# Mutating a minibinder against a DUF4019 protein

The target is a DUF4019 domain-containing protein from Comamonadaceae.

Target sequence: MRLFKYFIALMLLISITACNDEDNLNNMKRHVNAFHENYNSGNYEANYKWLTKYSGMTVSLDQYERDFQYIKSKLGDFKESNIQNINFDQTTKDGRKLVRISFDSKFSNGIGKEFFYFGERNEFYRYELFSDNLLR

Starting binder sequence: MLIDIYLKDDDKIKRYFIELKEPPEEVFSFIGKLSKNPDGGSKALLEFLKELKKSGEITHLEEVESDEPDFDDFLYIRPVF

A model of the two together, with the target as the first chain:
Amino acid sequence: MRLFKYFIALMLLISITACNDEDNLNNMKRHVNAFHENYNSGNYEANYKWLTKYSGMTVSLDQYERDFQYIKSKLGDFKESNIQNINFDQTTKDGRKLVRISFDSKFSNGIGKEFFYFGERNEFYRYELFSDNLLR
Amino acid sequence: MLIDIYLKDDDKIKRYFIELKEPPEEVFSFIGKLSKNPDGGSKALLEFLKELKKSGEITHLEEVESDEPDFDDFLYIRPVF
Repeated sequence: MRLFKYFIALMLLISITACNDEDNLNNMKRHVNAFHENYNSGNYEANYKWLTKYSGMTVSLDQYERDFQYIKSKLGDFKESNIQNINFDQTTKDGRKLVRISFDSKFSNGIGKEFFYFGERNEFYRYELFSDNLLR
Repeated sequence: MLIDIYLKDDDKIKRYFIELKEPPEEVFSFIGKLSKNPDGGSKALLEFLKELKKSGEITHLEEVESDEPDFDDFLYIRPVF
């Protein structure tokens, strides 16, 4: 009888933890979707304003917008992506833990690899991109 | 634009972090050509970046410890936003 109560309590704790992790990941995925919607609509300012203050981003908004205009001129619109990897072992130089979500992504003009970095409270820390289209 | 550049140098991966204020097309074109013809590539890349730093086209050039997994090509670039 007592073992069943402990087993049920453990199962409930596991379920609660799994739900919280899934909710957190779902929130990160929503931010990624909004990032891509803003990219497609040319609203780069919204994405710039999402950056956490401790990201170390040093470029001005005007530079950020010109940089994304260049990227969009090479890759075109975002179409779709698939999660390749979720890495929980990322750490900043000052010891902040990051989650990195890696994507295989399709744009209208080619494919790319995308990397989104979030802090432990879903703070948007960084976006990184690679595509052969940038080299051609 | 902020850019990470990774290259294979002997058995090591080197990483350079740069900042460009100009459109990056000429830099990316050079990197693309170098990737296809890697003879002297790591030295050629570094000399090119140093010349751009000297001319002011690159406002920042820093060699950083690589944390990137292995990759197939000689060069790998990643714009940072």

Every structure and binding outcome here is predicted by computation; none has been measured.

## Trial 1

E25M/F81Y is predicted to be severely damaging. In the starting template, the binder's terminal F81 nestles among target Y64, D67, F68, I71 and Y127, while E25, on binder helix 1, forms a salt bridge with target K74. The variant cannot be placed reliably. Methionine removes the charge and tyrosine adds a hydroxyl to a largely hydrophobic pocket, so either could be responsible.

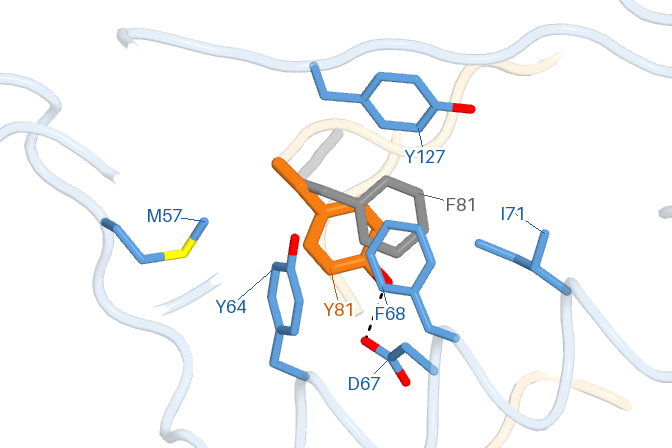
F81Y, with the old side chain gray, the new one orange, and target residues including Y64, F68, I71 and Y127 blue. Each close-up shows one of several predicted models, with close polar atoms joined by dashes; the discussion ignores those that don't recur across predictions.

## Trial 2

M1Y/L20Y/F28V/Y76E is expected to reduce affinity sharply. In the template, binder F28 rests against target Y70 and L134, binder Y76 against target F130, and binder M1 against target D67; binder L20 has no consistent partner. No convincing complex forms. Stripping two aromatic rings from hydrophobic contacts is a plausible cause.

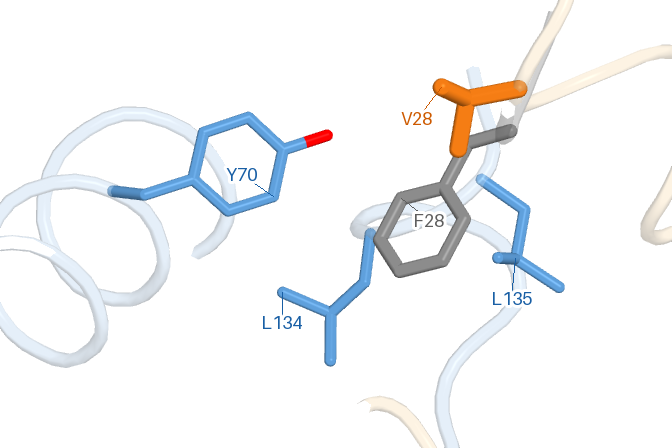
F28V beside target Y70, L134 and L135.

## Trial 3

With K21E/P24E, the design is predicted to bind much worse. Binder loop position 21 only grazes target Q63 either way, but glutamate at 24 gives up most of proline's contact with target Y70. Binder P23 now meets that ring and binder E22 pairs with target R66, while binder I77 leaves target F130. Proline may matter both as a nonpolar surface and as a brace for the loop.

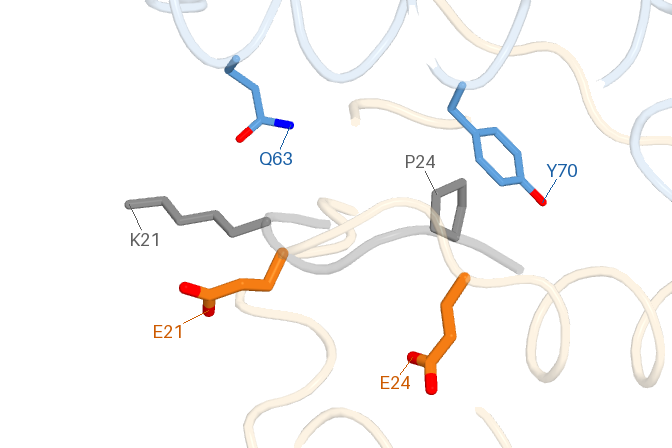
P24E and K21E with target Q63 and Y70.

## Trial 4

E19L/K21F/E25D/V80T is predicted to be tolerated, without a gain, so the template stays. Binder position 19 remains peripheral, F21 leans on target Q63, and binder D25 trades the salt bridge to target K74 for a hydrogen bond to target Y70. On binder strand 4, threonine keeps valine's contacts with target R126 and E128, as their similar branched shapes would suggest.

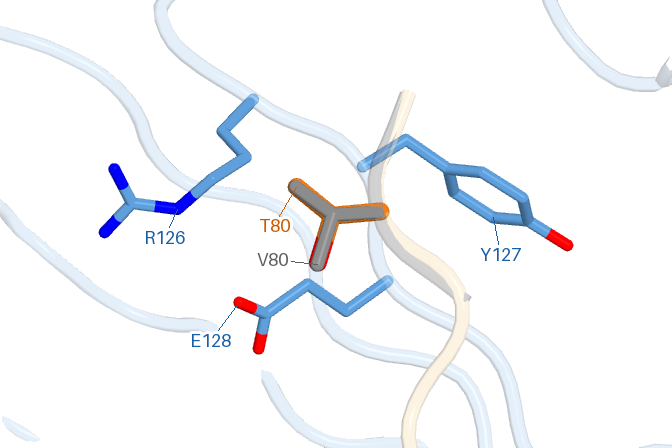
V80T against target R126, Y127 and E128.

## Trial 5

M1K/K21V/Y76I/F81Y is predicted to be highly damaging. The variant has no dependable placement. It alters the binder's contacts with target D67 and F130, its light touch on target Q63, and the ring in the pocket. Both designs carrying F81Y have fared badly, which casts suspicion on the hydroxyl without isolating it.

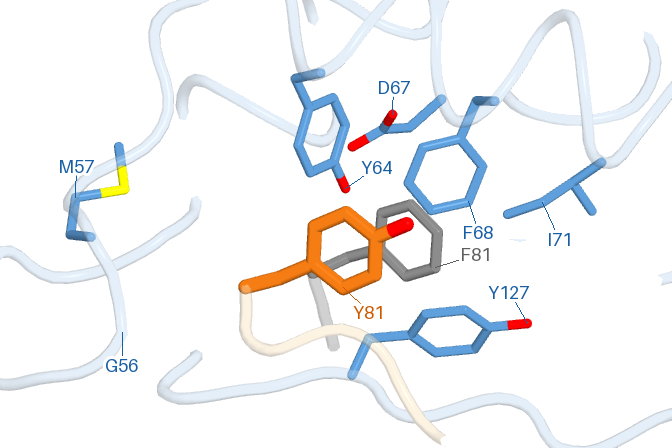
F81Y among target M57, Y64, D67, F68, I71 and Y127.

## Trial 6

S35R/R78K is expected to enhance affinity, and becomes the template. Serine on binder helix 1 had no lasting contact, whereas arginine reaches target D132 for a salt bridge and lies against target L135. Binder K78 preserves arginine's contact with target F115 and salt bridge to target E128.

Elsewhere, binder D70 engages target R100 and F115, and binder P23 meets target Y70, although binder I77 leaves target F130. The new charge pair at 35 is an attractive explanation, but the two mutations are not tested separately.

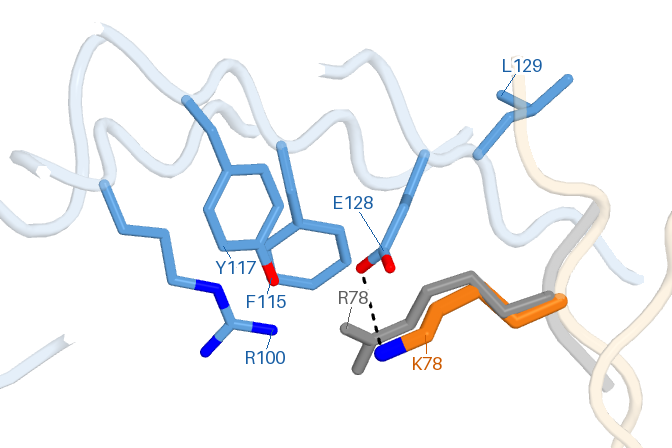
R78K with target R100, F115 and E128.

## Trial 7

I31V/F71S is predicted to be advantageous, and both mutations are carried forward. Valine on binder helix 1 still reaches target L135. In the binder loop before strand 4, F71 covered target K113, F115 and F130, and serine retains only F130. The contacts alone do not explain the gain; perhaps a smaller residue lets the loop settle more comfortably.

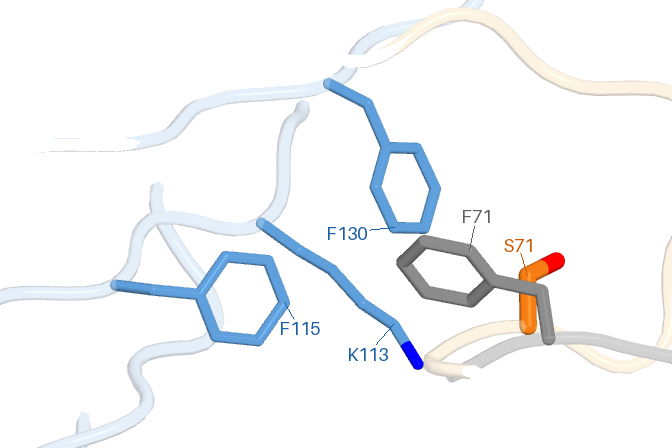
F71S near target K113, F115 and F130.

## Trial 8

The M1F/S71W variant is predicted to bind far worse. Binder F1 adds target Y70 to methionine's contacts with target D67 and I71. Tryptophan at binder position 71 lies on target F115 instead of F130, and binder I77 loses target L135. The added bulk may displace the loop and neighboring strand, outweighing the loss of some unfavorable pairings between acidic residues.

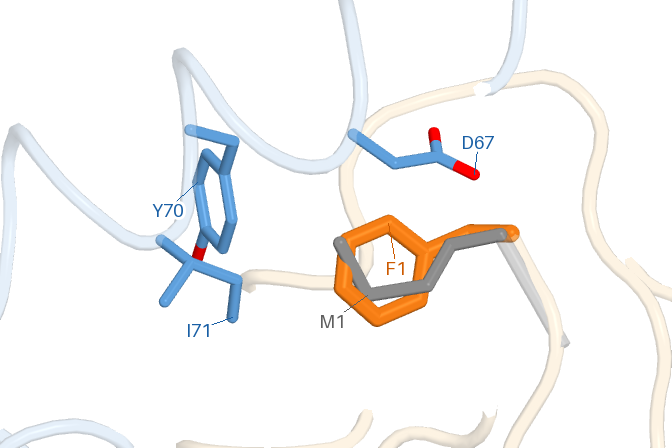
M1F beside target D67, Y70 and I71.

## Trial 9

F28H/F81L is expected to reduce affinity greatly. In the template, binder F28 spans target Y70, L134 and L135, and binder F81 fills the aromatic pocket. Histidine is more polar, and leucine is smaller and lacks a flat ring, so both hydrophobic contacts probably suffer. There is no trustworthy complex in which to check this.

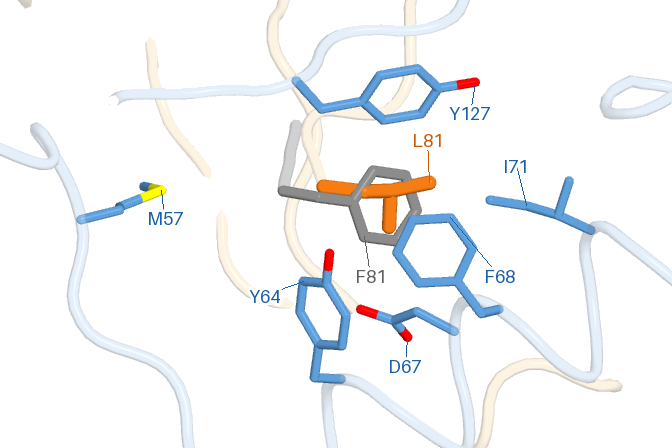
F81L among target Y64, F68, I71 and Y127.

## Trial 10

With E25D/G32L/D70V/P79A, the design is predicted to bind better and takes over as the template. Binder L32 makes a real contact with target L135, which glycine only skimmed. Binder V70 gives up aspartate's salt bridge to target R100, but escapes repulsion from target E128, covers target F115 and F130, and makes a backbone hydrogen bond to target K113.

Binder D25 hydrogen-bonds to target Y70 without the bridge to K74. Binder A79 keeps the backbone pairing with target L129 but releases target L134, which binder I77 picks up. Better hydrophobic coverage may underlie the gain, though no single mutation can be credited.

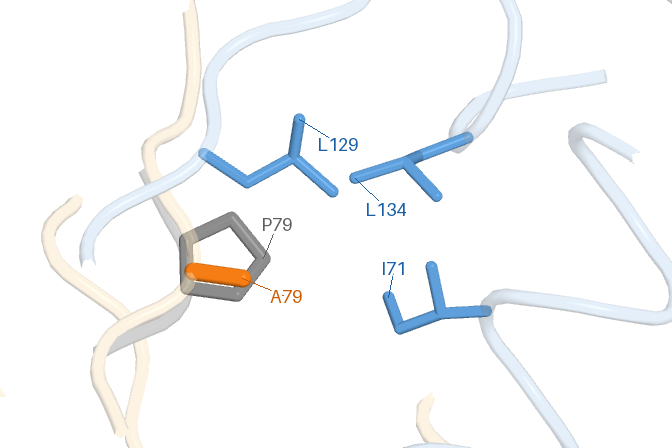
P79A with target I71, L129 and L134.

## Trial 11

R15Q/K21R is predicted to be very damaging. In the template, R15 on binder strand 2 has no regular target partner, and binder K21 makes a backbone hydrogen bond to target Q63, which arginine could in principle keep. Yet the variant finds no reliable binding position. The contacts do not account for this.

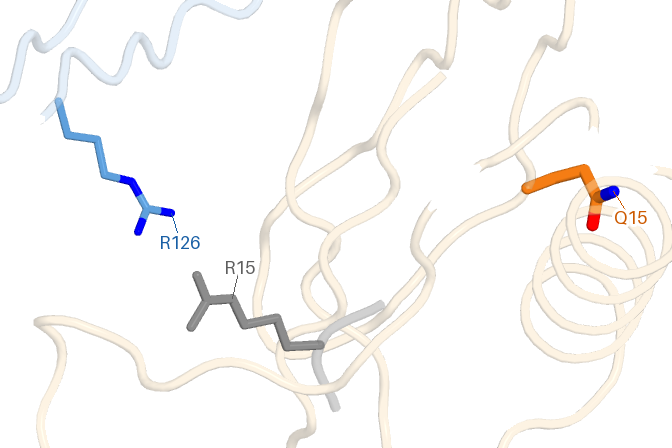
R15Q near target R126, with the variant overlaid on the template's pose.

## Trial 12

E68D/V70F is expected to reduce affinity substantially. The shorter binder D68 loses the salt bridge to target R100, and binder F70 keeps none of valine's contacts with target K113, F115 and F130. The whole binder shifts, also losing contacts with target Y70 and I71. The ring may be too large for the space valine occupied.

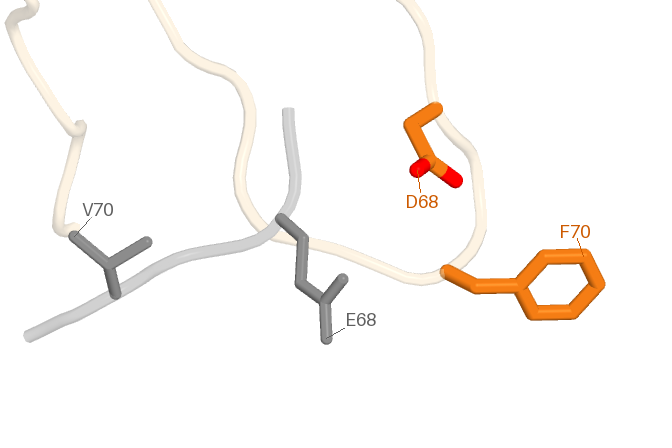
V70F and E68D, with the old binder overlaid on the new pose and no target residue close enough to draw.

## Trial 13

The D25M/F81G design is predicted to bind much worse. Binder M25 still touches target Y70 but loses the hydrogen bond. Binder G81 keeps its backbone bond to target Y127 while leaving the pocket empty, and binder M1 and V31 lose contacts too. This suggests that strand pairing cannot stand in for a buried ring, although position 25 may share the blame.

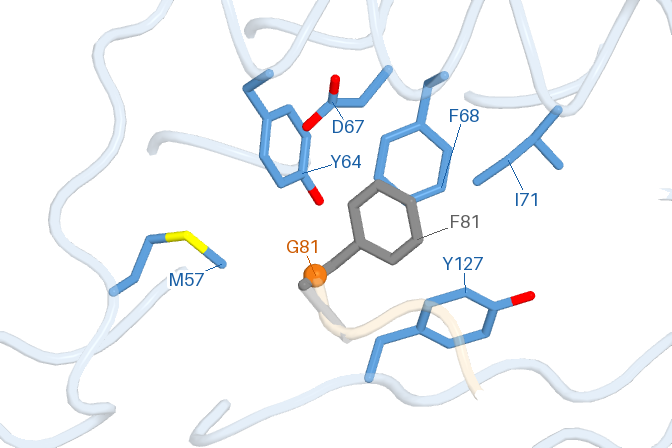
F81G among target Y64, F68, I71 and Y127.

## Trial 14

L2D/F81L is predicted to be severely damaging. L2, on binder strand 1, normally sits against target V59, a poor neighbor for a carboxylate. Leucine again takes the ring from binder position 81, and again no credible complex emerges. Lost hydrophobic contact at either site could explain it.

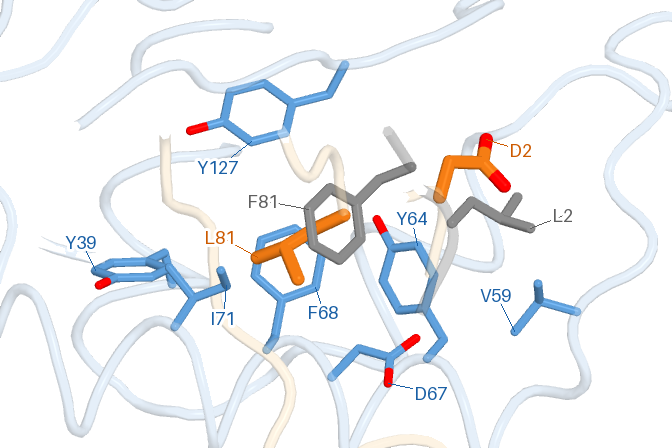
F81L and L2D near target V59, Y64, F68 and Y127, with the variant overlaid on the template's pose.

## Trial 15

E68D/V70D/I77V/K78R is expected to reduce affinity. This time binder D68 holds the salt bridge to target R100, but binder D70 only brushes target R100 and F115, and binder V77 loses isoleucine's close fit to target L134 and L135. Binder R78 still pairs with target E128 while approaching the like-charged target R100. Thinner hydrophobic contact and that repulsion are both plausible costs.

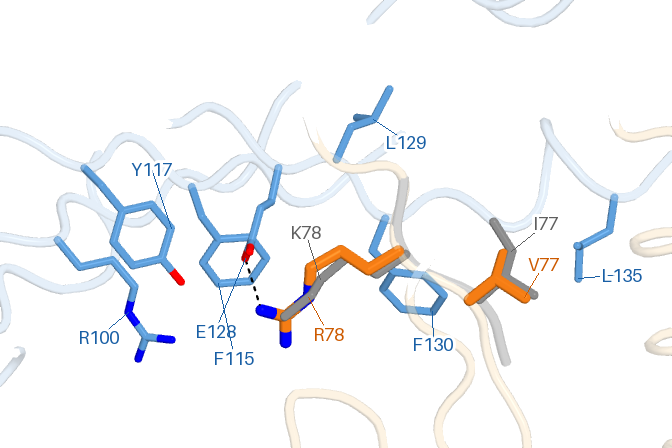
K78R and I77V with target R100, F115, E128, F130 and L135.

## Trial 16

E68Q/S71V is predicted to be tolerated, leaving the template unchanged. Binder Q68 drops the salt bridge to target R100, while binder V71 keeps target F130 and adds K113. Binder V70 swaps its hydrogen bond to that lysine for a packing contact. Either the salt bridge is dispensable or the new contacts offset its loss.

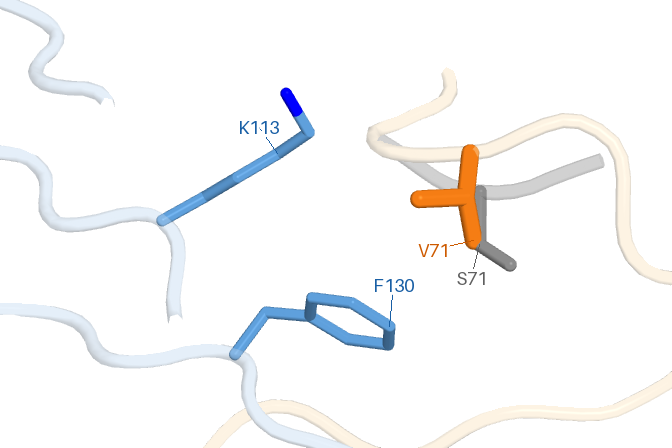
S71V beside target K113 and F130.

## Trial 17

With D25K/I77L, the design is predicted to bind worse. Binder K25 abandons target Y70, possibly repelled by nearby target K74. Binder L77 keeps target L135 but not L134, and binder M1 slips off target I71. As with valine at 77, the contacts suggest that isoleucine's shape suits this leucine pair.

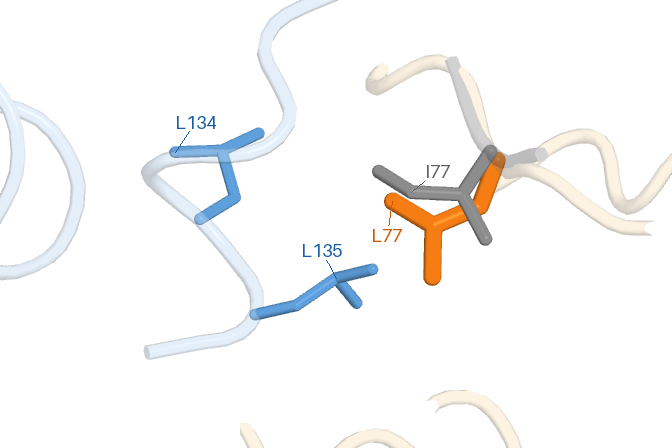
I77L against target L134 and L135.

## Trial 18

L2M/V80T is expected to leave affinity about the same, and is not kept. Binder M2 holds target V59 and extends to target M57, while binder T80 again preserves the contacts with target R126 and E128. Both sites seem to accept a replacement of similar size.

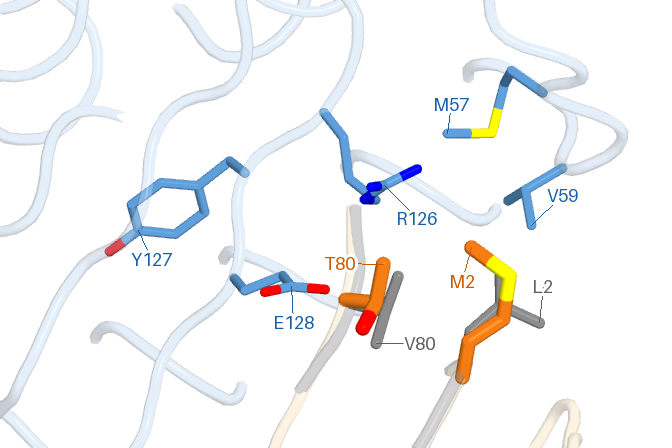
V80T and L2M with target M57, V59, R126 and E128.

## Trial 19

M1N/K78Y is predicted to be highly damaging. In the template, binder M1 lies along target D67, Y70 and I71, and binder K78 crosses target F115 to pair with target E128. Asparagine is shorter and more polar than methionine, and tyrosine cannot supply lysine's charge. Either loss could be why the variant has no well-defined position on the target.

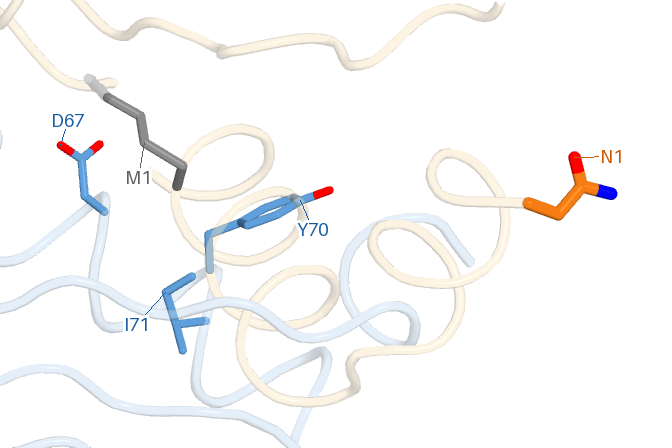
M1N near target D67, Y70 and I71, with the variant overlaid on the template's pose.

## The final design

The best design is the template from trial 10, which is predicted to bind far better than the start and has a confidently modelled interface. It carries E25D/I31V/G32L/S35R/D70V/F71S/R78K/P79A.

Final sequence: MLIDIYLKDDDKIKRYFIELKEPPDEVFSFVLKLRKNPDGGSKALLEFLKELKKSGEITHLEEVESDEPVSDDFLYIKAVF

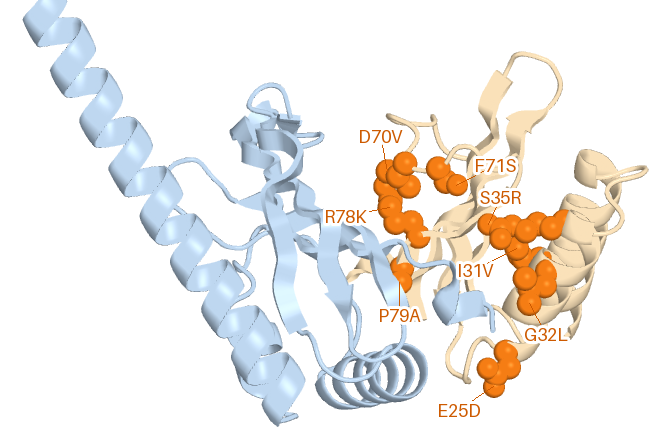
The final complex, with the target pale blue, the binder pale orange, and side chains that differ from the start as orange spheres.

## What this target wants

The predictions favor a binder strand that pairs through positions 79 and 81 with the backbone of target L129 and Y127, ending in a phenylalanine among target Y64, F68, I71 and Y127. Along that strand, they favor binder Y76 on target F130, binder I77 on target L134 and L135, and a positive residue at 78 opposite target E128.

On binder helix 1, the preferred arrangement has F28 and aliphatic residues at 31 and 32 around target L135, arginine at 35 facing target D132, and an acidic residue at 25 by target Y70. Binder M1 and P24 give that tyrosine nonpolar neighbors. In the binder's loop, compact residues do best: valine at 70 over target F115 and F130, and serine or valine at 71. Binder positions 2 and 80 accept conservative changes.

The predictions argue against replacing binder F81, F28 or M1, putting large rings at binder positions 70 or 71, and placing a positive charge at 25. Each of these was tried alongside other mutations, so the firmest warning is the most repeated one: every design without F81 is predicted to bind far worse.